Student: The binder covers a surface of a bacterial DUF7668 domain-containing protein that runs from an exposed strand and its neighbouring tryptophans, past several acidic side chains, to the C-terminus.

The target sequence is: MLCDIVRCFVEGDYALSKGVDGVDPVSSEKAQHIRDALEDYGATLVELPETTWETSVAQWTGDFWDVFVDLWTAEEGQSDLVLQGRVTESEDGARFSIHLVYVP

The starting minibinder is: SPRKKLTPAQRTVRRLIKDIIRLSNAAMYAPDSMHEIIRTLIEIAKKLADEVGMILEYTFGEKKGLKFFIIDYDRKNQ

In silico complex, binder last:
């Protein structure tokens, strides 16, 4: 799921146009904000390595999980960029929605 | 213009904050005394964040018998 999202971003598909299983659609406005954040950062995003999970966290908010995943770049390895998403439970299972890509 | 990268001190405080979030997750069913300990850790982290140019805020929540902290942090502008 998260690896598939980041693979789409690496390919320049910020809207997840082909769809990622379990992930909500990304609006064109949000896709543009993600593109802008990555371009402003100025480094080359790479696929998530296995060590990504050593620094990822989730935070229960009472209604959903806020999930924070450090992104990786070719120039730096682990970068200051964070993918923030939200996990909601429903009778159809867990759904992930992208909230922000940013430097905290 | 793009946000500046974090300083090494800020990255260290961010790591501490992540560990506190993990403690809060593990303590959702724990006694109130554990939540008071976690609150104390958050207050210490708040002071450390301020020292390195960050702002940390939090709220305490209780829903369906689960007790948890919602922790937010950001950098001060310059």
């Amino acid at each position: 799921m998260l690896c598939d999202i980041v693979r789409c971003f690496v390919e320049g598909d910020y809207a997840l146009s082909k769809g990622v299983d379990g992930v909500d659609p990304v609006s064109s406005e949000k896709a543009q904000h993600i593109r802008d954040a990555l371009e402003d950062y100025g480094a080359t995003l790479v696929e998530l390595p296995e060590t990504t999970w050593e620094t990822s966290v989730a935070q229960w908010t009472g209604d959903f999980w806020d999930v924070f995943v450090d992104l990786w770049t070719a120039e730096e390895g682990q970068s200051d960029l964070v993918l923030q998403g939200r996990v909601t439970e429903s009778e159809d299972g867990a759904r992930f929605s992208i909230h922000l890509v940013y430097v905290p | 213009s793009p946000r500046k990268k974090l300083t090494p001190a800020q990255r260290t405080v961010r790591r501490l904050i992540k560990d506190i979030i993990r403690l809060s997750n593990a303590a959702m069913y724990a006694p109130d005394s554990m939540h008071e300990i976690i609150r104390t850790l958050i207050e210490i982290a708040k002071k450390l964040a301020d020292e390195v140019g960050m702002i940390l805020e939090y709220t305490f929540g209780e829903k369906k018998g689960l007790k948890f902290f919602i922790i937010d942090y950001d950098r001060k502008n310059q």

How are its mutants compared?

Tutor: Every structure and outcome is computed rather than measured, with binding judged by how favorable each predicted interface looks. Each mutant is ranked against the template, the best design so far. Substitutions are always in the binder.

Student: Take R to E at position 22 and K to R at position 63. R22 lies against target V57 and hydrogen-bonds to the backbone of E54 and S56. K63 touches target G62 and forms a salt bridge with D63.

Tutor: Computed binding goes down sharply, and the binder cannot be placed reliably. A glutamate probably suits those backbone oxygens poorly, though either substitution could be responsible.

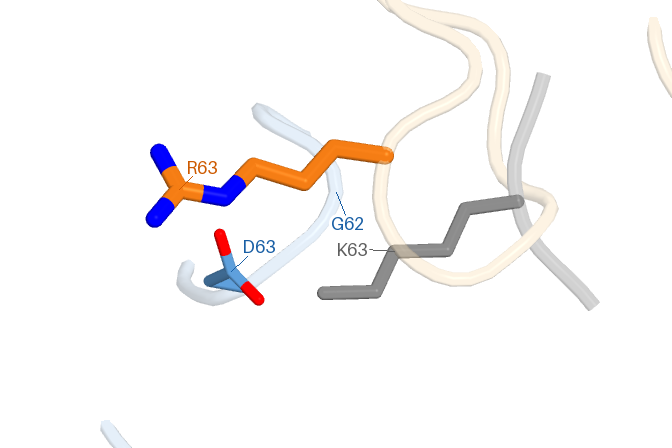
K to R at position 63 near target G62 and D63, overlaid on the template's pose, with the old side chain gray, the new orange and target residues blue. Dashes in these pictures mark polar contacts in a single prediction; the text goes by what most predictions agree on, which may be fewer bonds.

Student: What about P to L at position 2 and R to H at position 3? P2 rests on target D40, while R3 touches V103 and bonds to its backbone.

Tutor: Computed binding goes far down, with no dependable pose to inspect. This loop may need proline's stiffness, arginine's charge, or both.

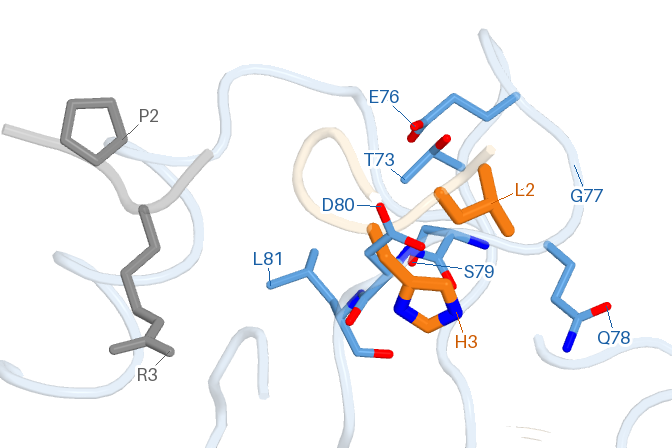
P to L at position 2 and R to H at position 3, overlaid on the template's pose near target E76, S79 and D80.

Student: And K to D at position 64 with I to Q at position 70? K64 has no lasting target contact, and I70 meets target T61.

Tutor: Computed binding goes up greatly, and this becomes the template. Q70 still meets T61, and D64 makes no lasting contact. Binder K63 gains a hydrogen bond to the target's G62 backbone, while L6 and R14 reach target P104. D64 might reshape the loop beside K63, but its effect is not isolated.

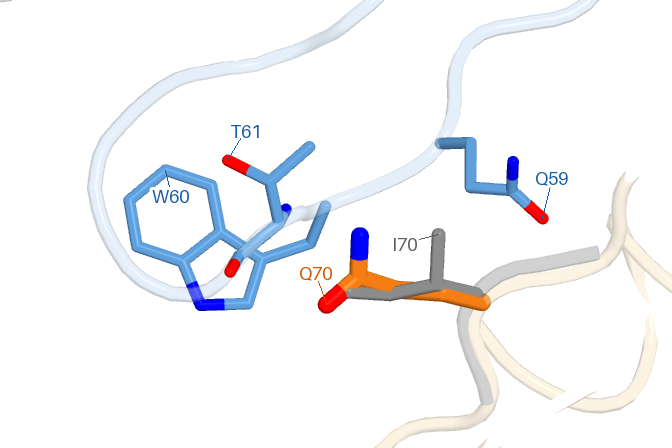
I to Q at position 70, with target Q59, W60 and T61.

Student: Consider L to I at position 6 and M to V at position 28. L6 touches target D80 and P104, its backbone bonding to D80. M28 lies against target W60 and W65.

Tutor: That sends computed binding far down. I6 keeps D80 but loses P104, and V28 holds neither tryptophan. Valine is probably too short to replace methionine against those rings.

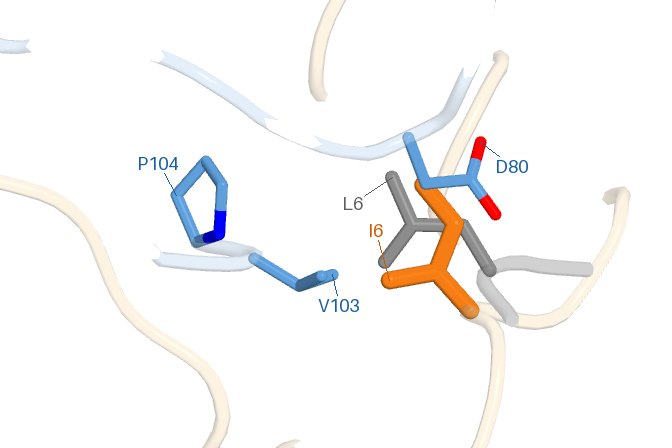
L to I at position 6, with target D80, V103 and P104.

Student: How about I to M at position 21 and K to N at position 63? I21 touches target Q59, and K63 engages G62 and D63.

Tutor: Computed binding goes down steeply. M21 still touches Q59. N63 keeps the bond to the G62 backbone but loses the packing there and the D63 salt bridge, so the missing charge is a plausible cause.

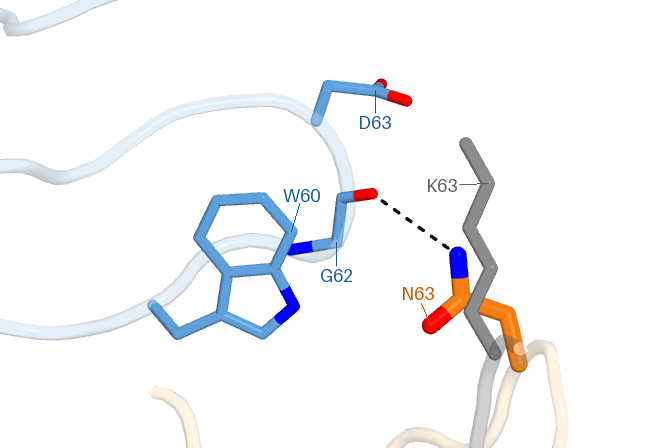
K to N at position 63, with target W60, G62 and D63.

Student: What of R to I at position 14 and Q to I at position 70? R14 forms a salt bridge with target D70 and touches P104. Q70 rests on target T61.

Tutor: Computed binding goes up, and both are carried forward. I14 only grazes P104, I70 keeps T61, and binder Y73 now meets P104. The contacts do not readily explain a gain despite a lost salt bridge. Evidently glutamine is not required at position 70.

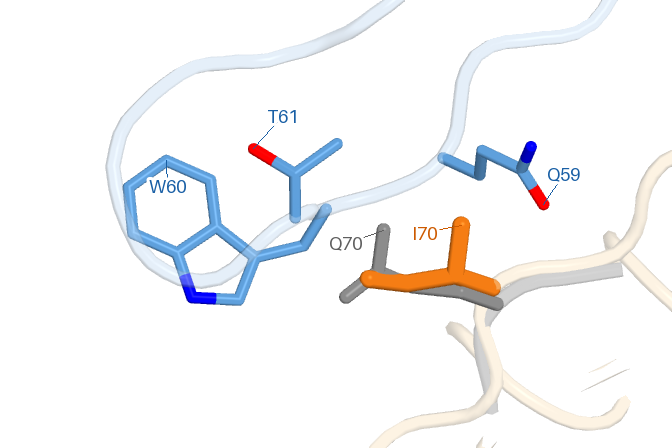
Q to I at position 70, with target Q59, W60 and T61.

Student: Next is R to L at position 11 with F to A at position 68. R11 pairs with target D80, and F68 covers W60, T61 and G62.

Tutor: Computed binding goes down heavily, leaving the binder's placement uncertain. A salt-bridging charge and a broad aromatic face disappear together, and either loss could matter.

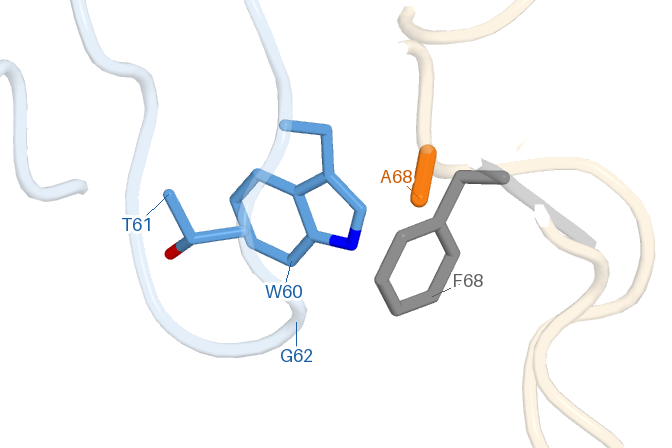
F to A at position 68, with target W60, T61 and G62.

Student: Suppose M to V at position 28 comes with F to L at position 69. M28 contacts both target tryptophans, whereas F69 only brushes Q59 and W60.

Tutor: Computed binding goes a long way down. V28 again loses the tryptophans, the likeliest cause. L69 remains marginal at the interface, though it might alter the binder's own packing.

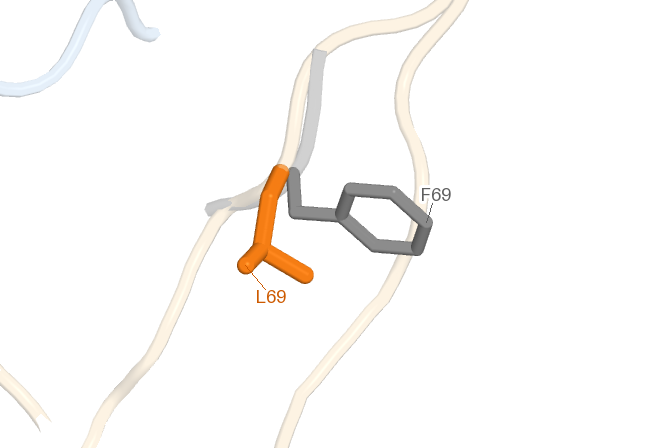
F to L at position 69, with no target residue close enough to draw.

Student: And K to L at position 4 with D to H at position 74? K4 has no persistent partner, and D74 skims target P104.

Tutor: Here computed binding goes up, giving a new template. L4 settles against target D40 and Y41, while H74 still skims P104. Binder K5 gains contact with Y41 and R75 with V103, though I21 leaves Q59. Added packing could help, as could removing a negative charge near an acidic target.

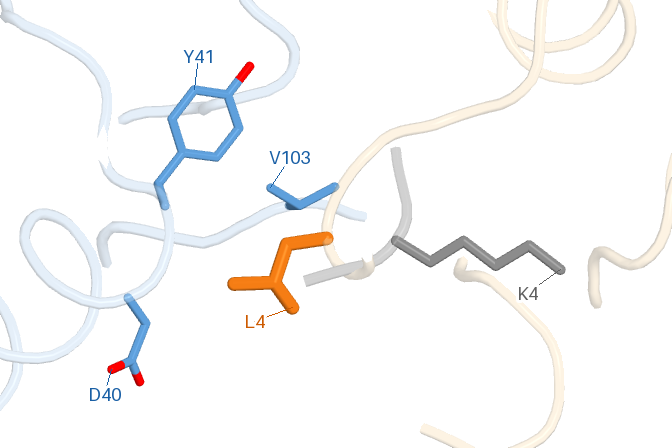
K to L at position 4, with target D40, Y41 and V103.

Student: What happens with S to H at position 1 and F to S at position 69? S1 bonds backbone to backbone with target D40, and F69 lightly touches Q59 and W60.

Tutor: Computed binding goes down sharply. H1 loses that bond, and S69 stays peripheral. Binder M28 loses target W65, and K63 loses G62. Perhaps F69 braces that end of the binder from within.

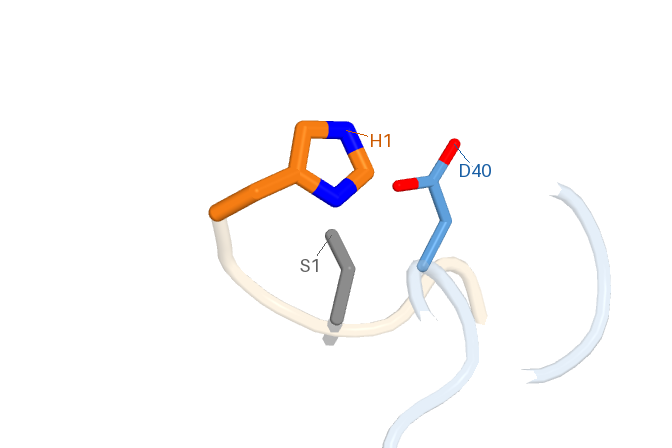
S to H at position 1 beside target D40, with the old binder overlaid on the new pose.

Student: Take S to K at position 1 and R to Y at position 75. S1 has its D40 bond, while R75 lies along target V103 and P104, bonding to the P104 backbone.

Tutor: The pair takes computed binding far down. K1 finds no stable partner. Y75 touches D80, V103 and P104 and bonds to P104 through its backbone, but binder L4 loses target D40, and K5 loses Y41 and E76. The N-terminal loop seems to loosen.

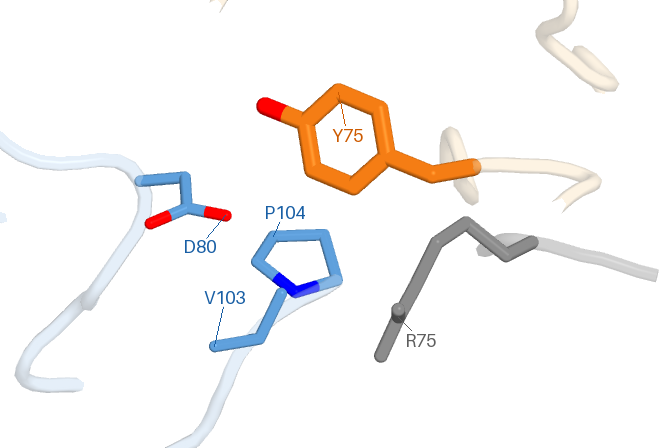
R to Y at position 75, with target D80, V103 and P104.

Student: What if R to Y at position 75 comes with N to V at position 25? R75 holds target V103 and P104, and N25 hydrogen-bonds to the A58 backbone.

Tutor: Computed binding goes down. V25 trades that bond for contact with target W65, and Y75 stays against V103 and P104. Valine's side chain cannot hydrogen-bond, and tyrosine lacks a charge that may suit the target's C-terminus.

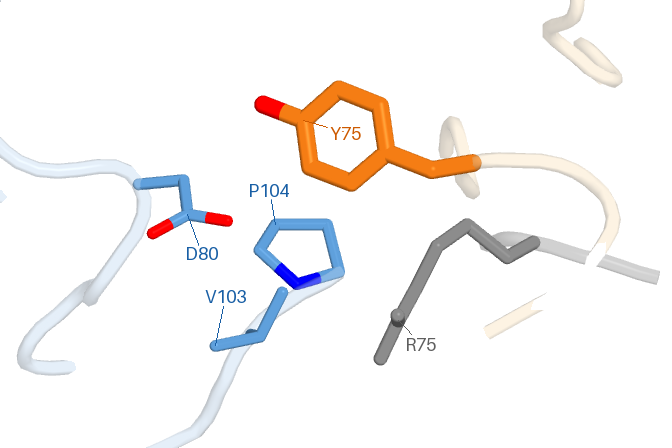
R to Y at position 75 beside target D80, V103 and P104.

Student: How do L to Y at position 6 and N to H at position 25 fare? L6 contacts target D80 and V103, and N25 bonds to A58.

Tutor: They bring computed binding down. Y6 keeps its partners and adds packing and a hydrogen bond at target P104, while H25 leaves A58 for W65. Losing the A58 bond may outweigh those additions.

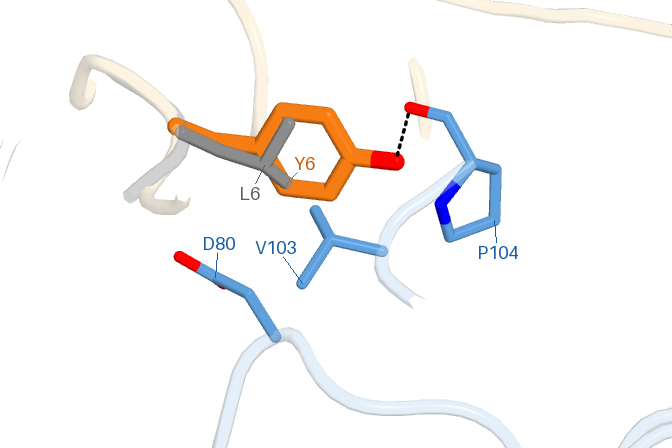
L to Y at position 6, with target D80, V103 and P104.

Student: Consider N to W at position 25 and R to W at position 75, replacing the partners of target A58 and of V103 and P104, respectively.

Tutor: Computed binding goes down by a wide margin. W25 hardly reaches A58, and W75 keeps P104 but not V103. Binder M28 also loses target W65, suggesting that the bulky rings disturb the fit.

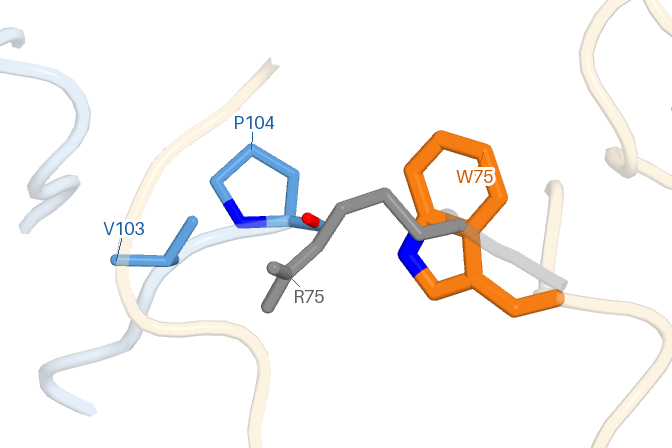
R to W at position 75, with target V103 and P104.

Student: What about L to K at position 4 and R to K at position 22? L4 touches target D40 and Y41. R22 touches V57 and bonds to the E54 and S56 backbone.

Tutor: Computed binding is about unchanged, so the template stays. K4 keeps D40, and K22 keeps V57 without the hydrogen bonds. Considering the glutamate mutant, positive charge at position 22 may matter more than those bonds.

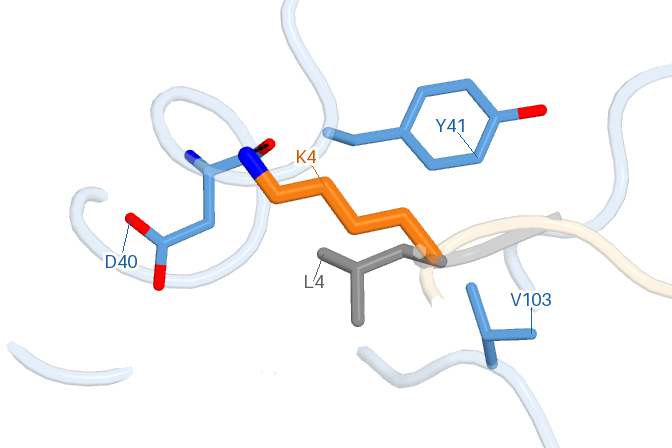
L to K at position 4, with target D40, Y41 and V103.

Student: And F to L at position 68 with R to F at position 75? F68 spans target W60, T61 and G62, and R75 holds V103 and P104.

Tutor: Computed binding goes down steeply. L68 reaches only W60. F75 keeps V103 and P104 and adds D80, but binder K5 loses its E76 salt bridge and L6 its D80 hydrogen bond. Both ends of the interface appear to suffer.

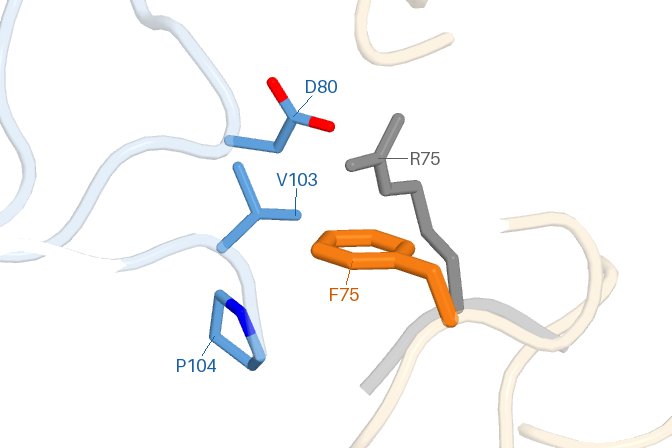
R to F at position 75 near target D80, V103 and P104, with the old binder overlaid on the new pose.

Student: Suppose L to K at position 4 joins Y to N at position 29. L4 sits against target D40 and Y41, and Y29 has no regular partner.

Tutor: Computed binding holds roughly level, and neither is kept. K4 makes only glancing contacts, and N29 none that last. Leucine again looks dispensable, which hints that H74 contributed to their shared gain, although no mutant isolates it.

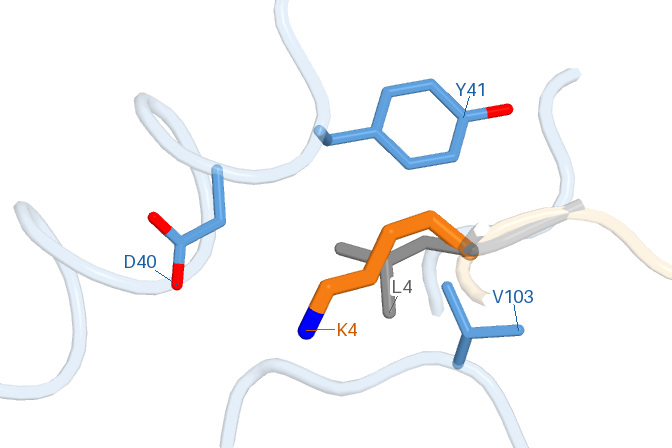
L to K at position 4 beside target D40, Y41 and V103.

Student: What of M to V at position 28 and F to L at position 68? M28 meets target W60 and W65, and F68 meets W60, T61 and G62.

Tutor: Computed binding goes down. V28 loses the tryptophans, L68 retains only W60, and binder K63 loses its bond to G62. The smaller side chains probably leave this patch poorly covered.

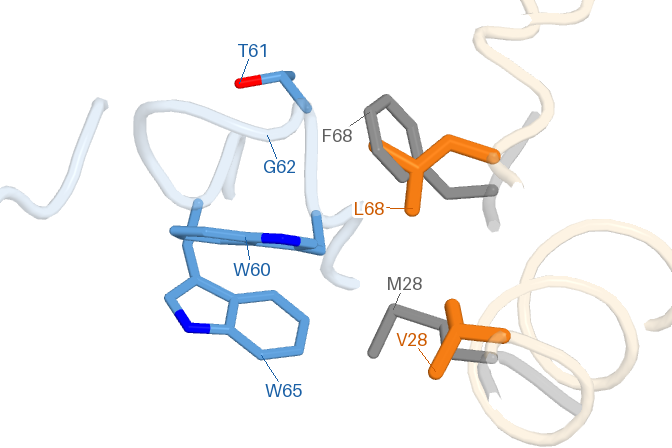
F to L at position 68 and M to V at position 28, with target W60, T61, G62 and W65.

Student: Which design ranks highest overall?

Tutor: The current template, whose computed binding is far above the start's. It carries K to L at position 4, R to I at position 14, K to D at position 64 and D to H at position 74.

Its sequence is: SPRLKLTPAQRTVIRLIKDIIRLSNAAMYAPDSMHEIIRTLIEIAKKLADEVGMILEYTFGEKDGLKFFIIDYHRKNQ

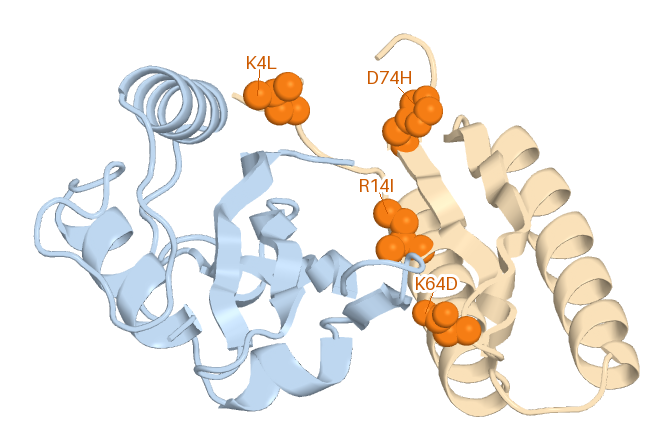
The whole final complex, with the target pale blue, the binder pale orange and side chains that differ from the start as orange spheres.

Student: So what does this target want from a binder?

Tutor: The substitutions come in pairs, so individual preferences are inferences. Around target W60 and W65, the predictions favor a long hydrophobic side chain like M28 and an aromatic face like F68, perhaps supported by F69. Along the target's strand, they favor a small hydrogen-bonding residue, N25, at the A58 backbone, alongside the bond from binder I71's backbone to Q59.

They also favor positive charge at particular sites: binder K63 by target D63, R11 by D80, R75 at the C-terminus, and arginine or lysine at position 22. Binder K5 and K18 form salt bridges with target E76 and D70, though neither is varied. The N-terminal loop is best modelled with S1 bonded to target D40 and L6 against D80.

Position 4 accepts leucine or lysine, and position 14 needs no charge. The predictions argue against shrinking positions 28 or 68, an acid at 22, aromatic rings at 75, and trading N25's hydrogen bond for bulk.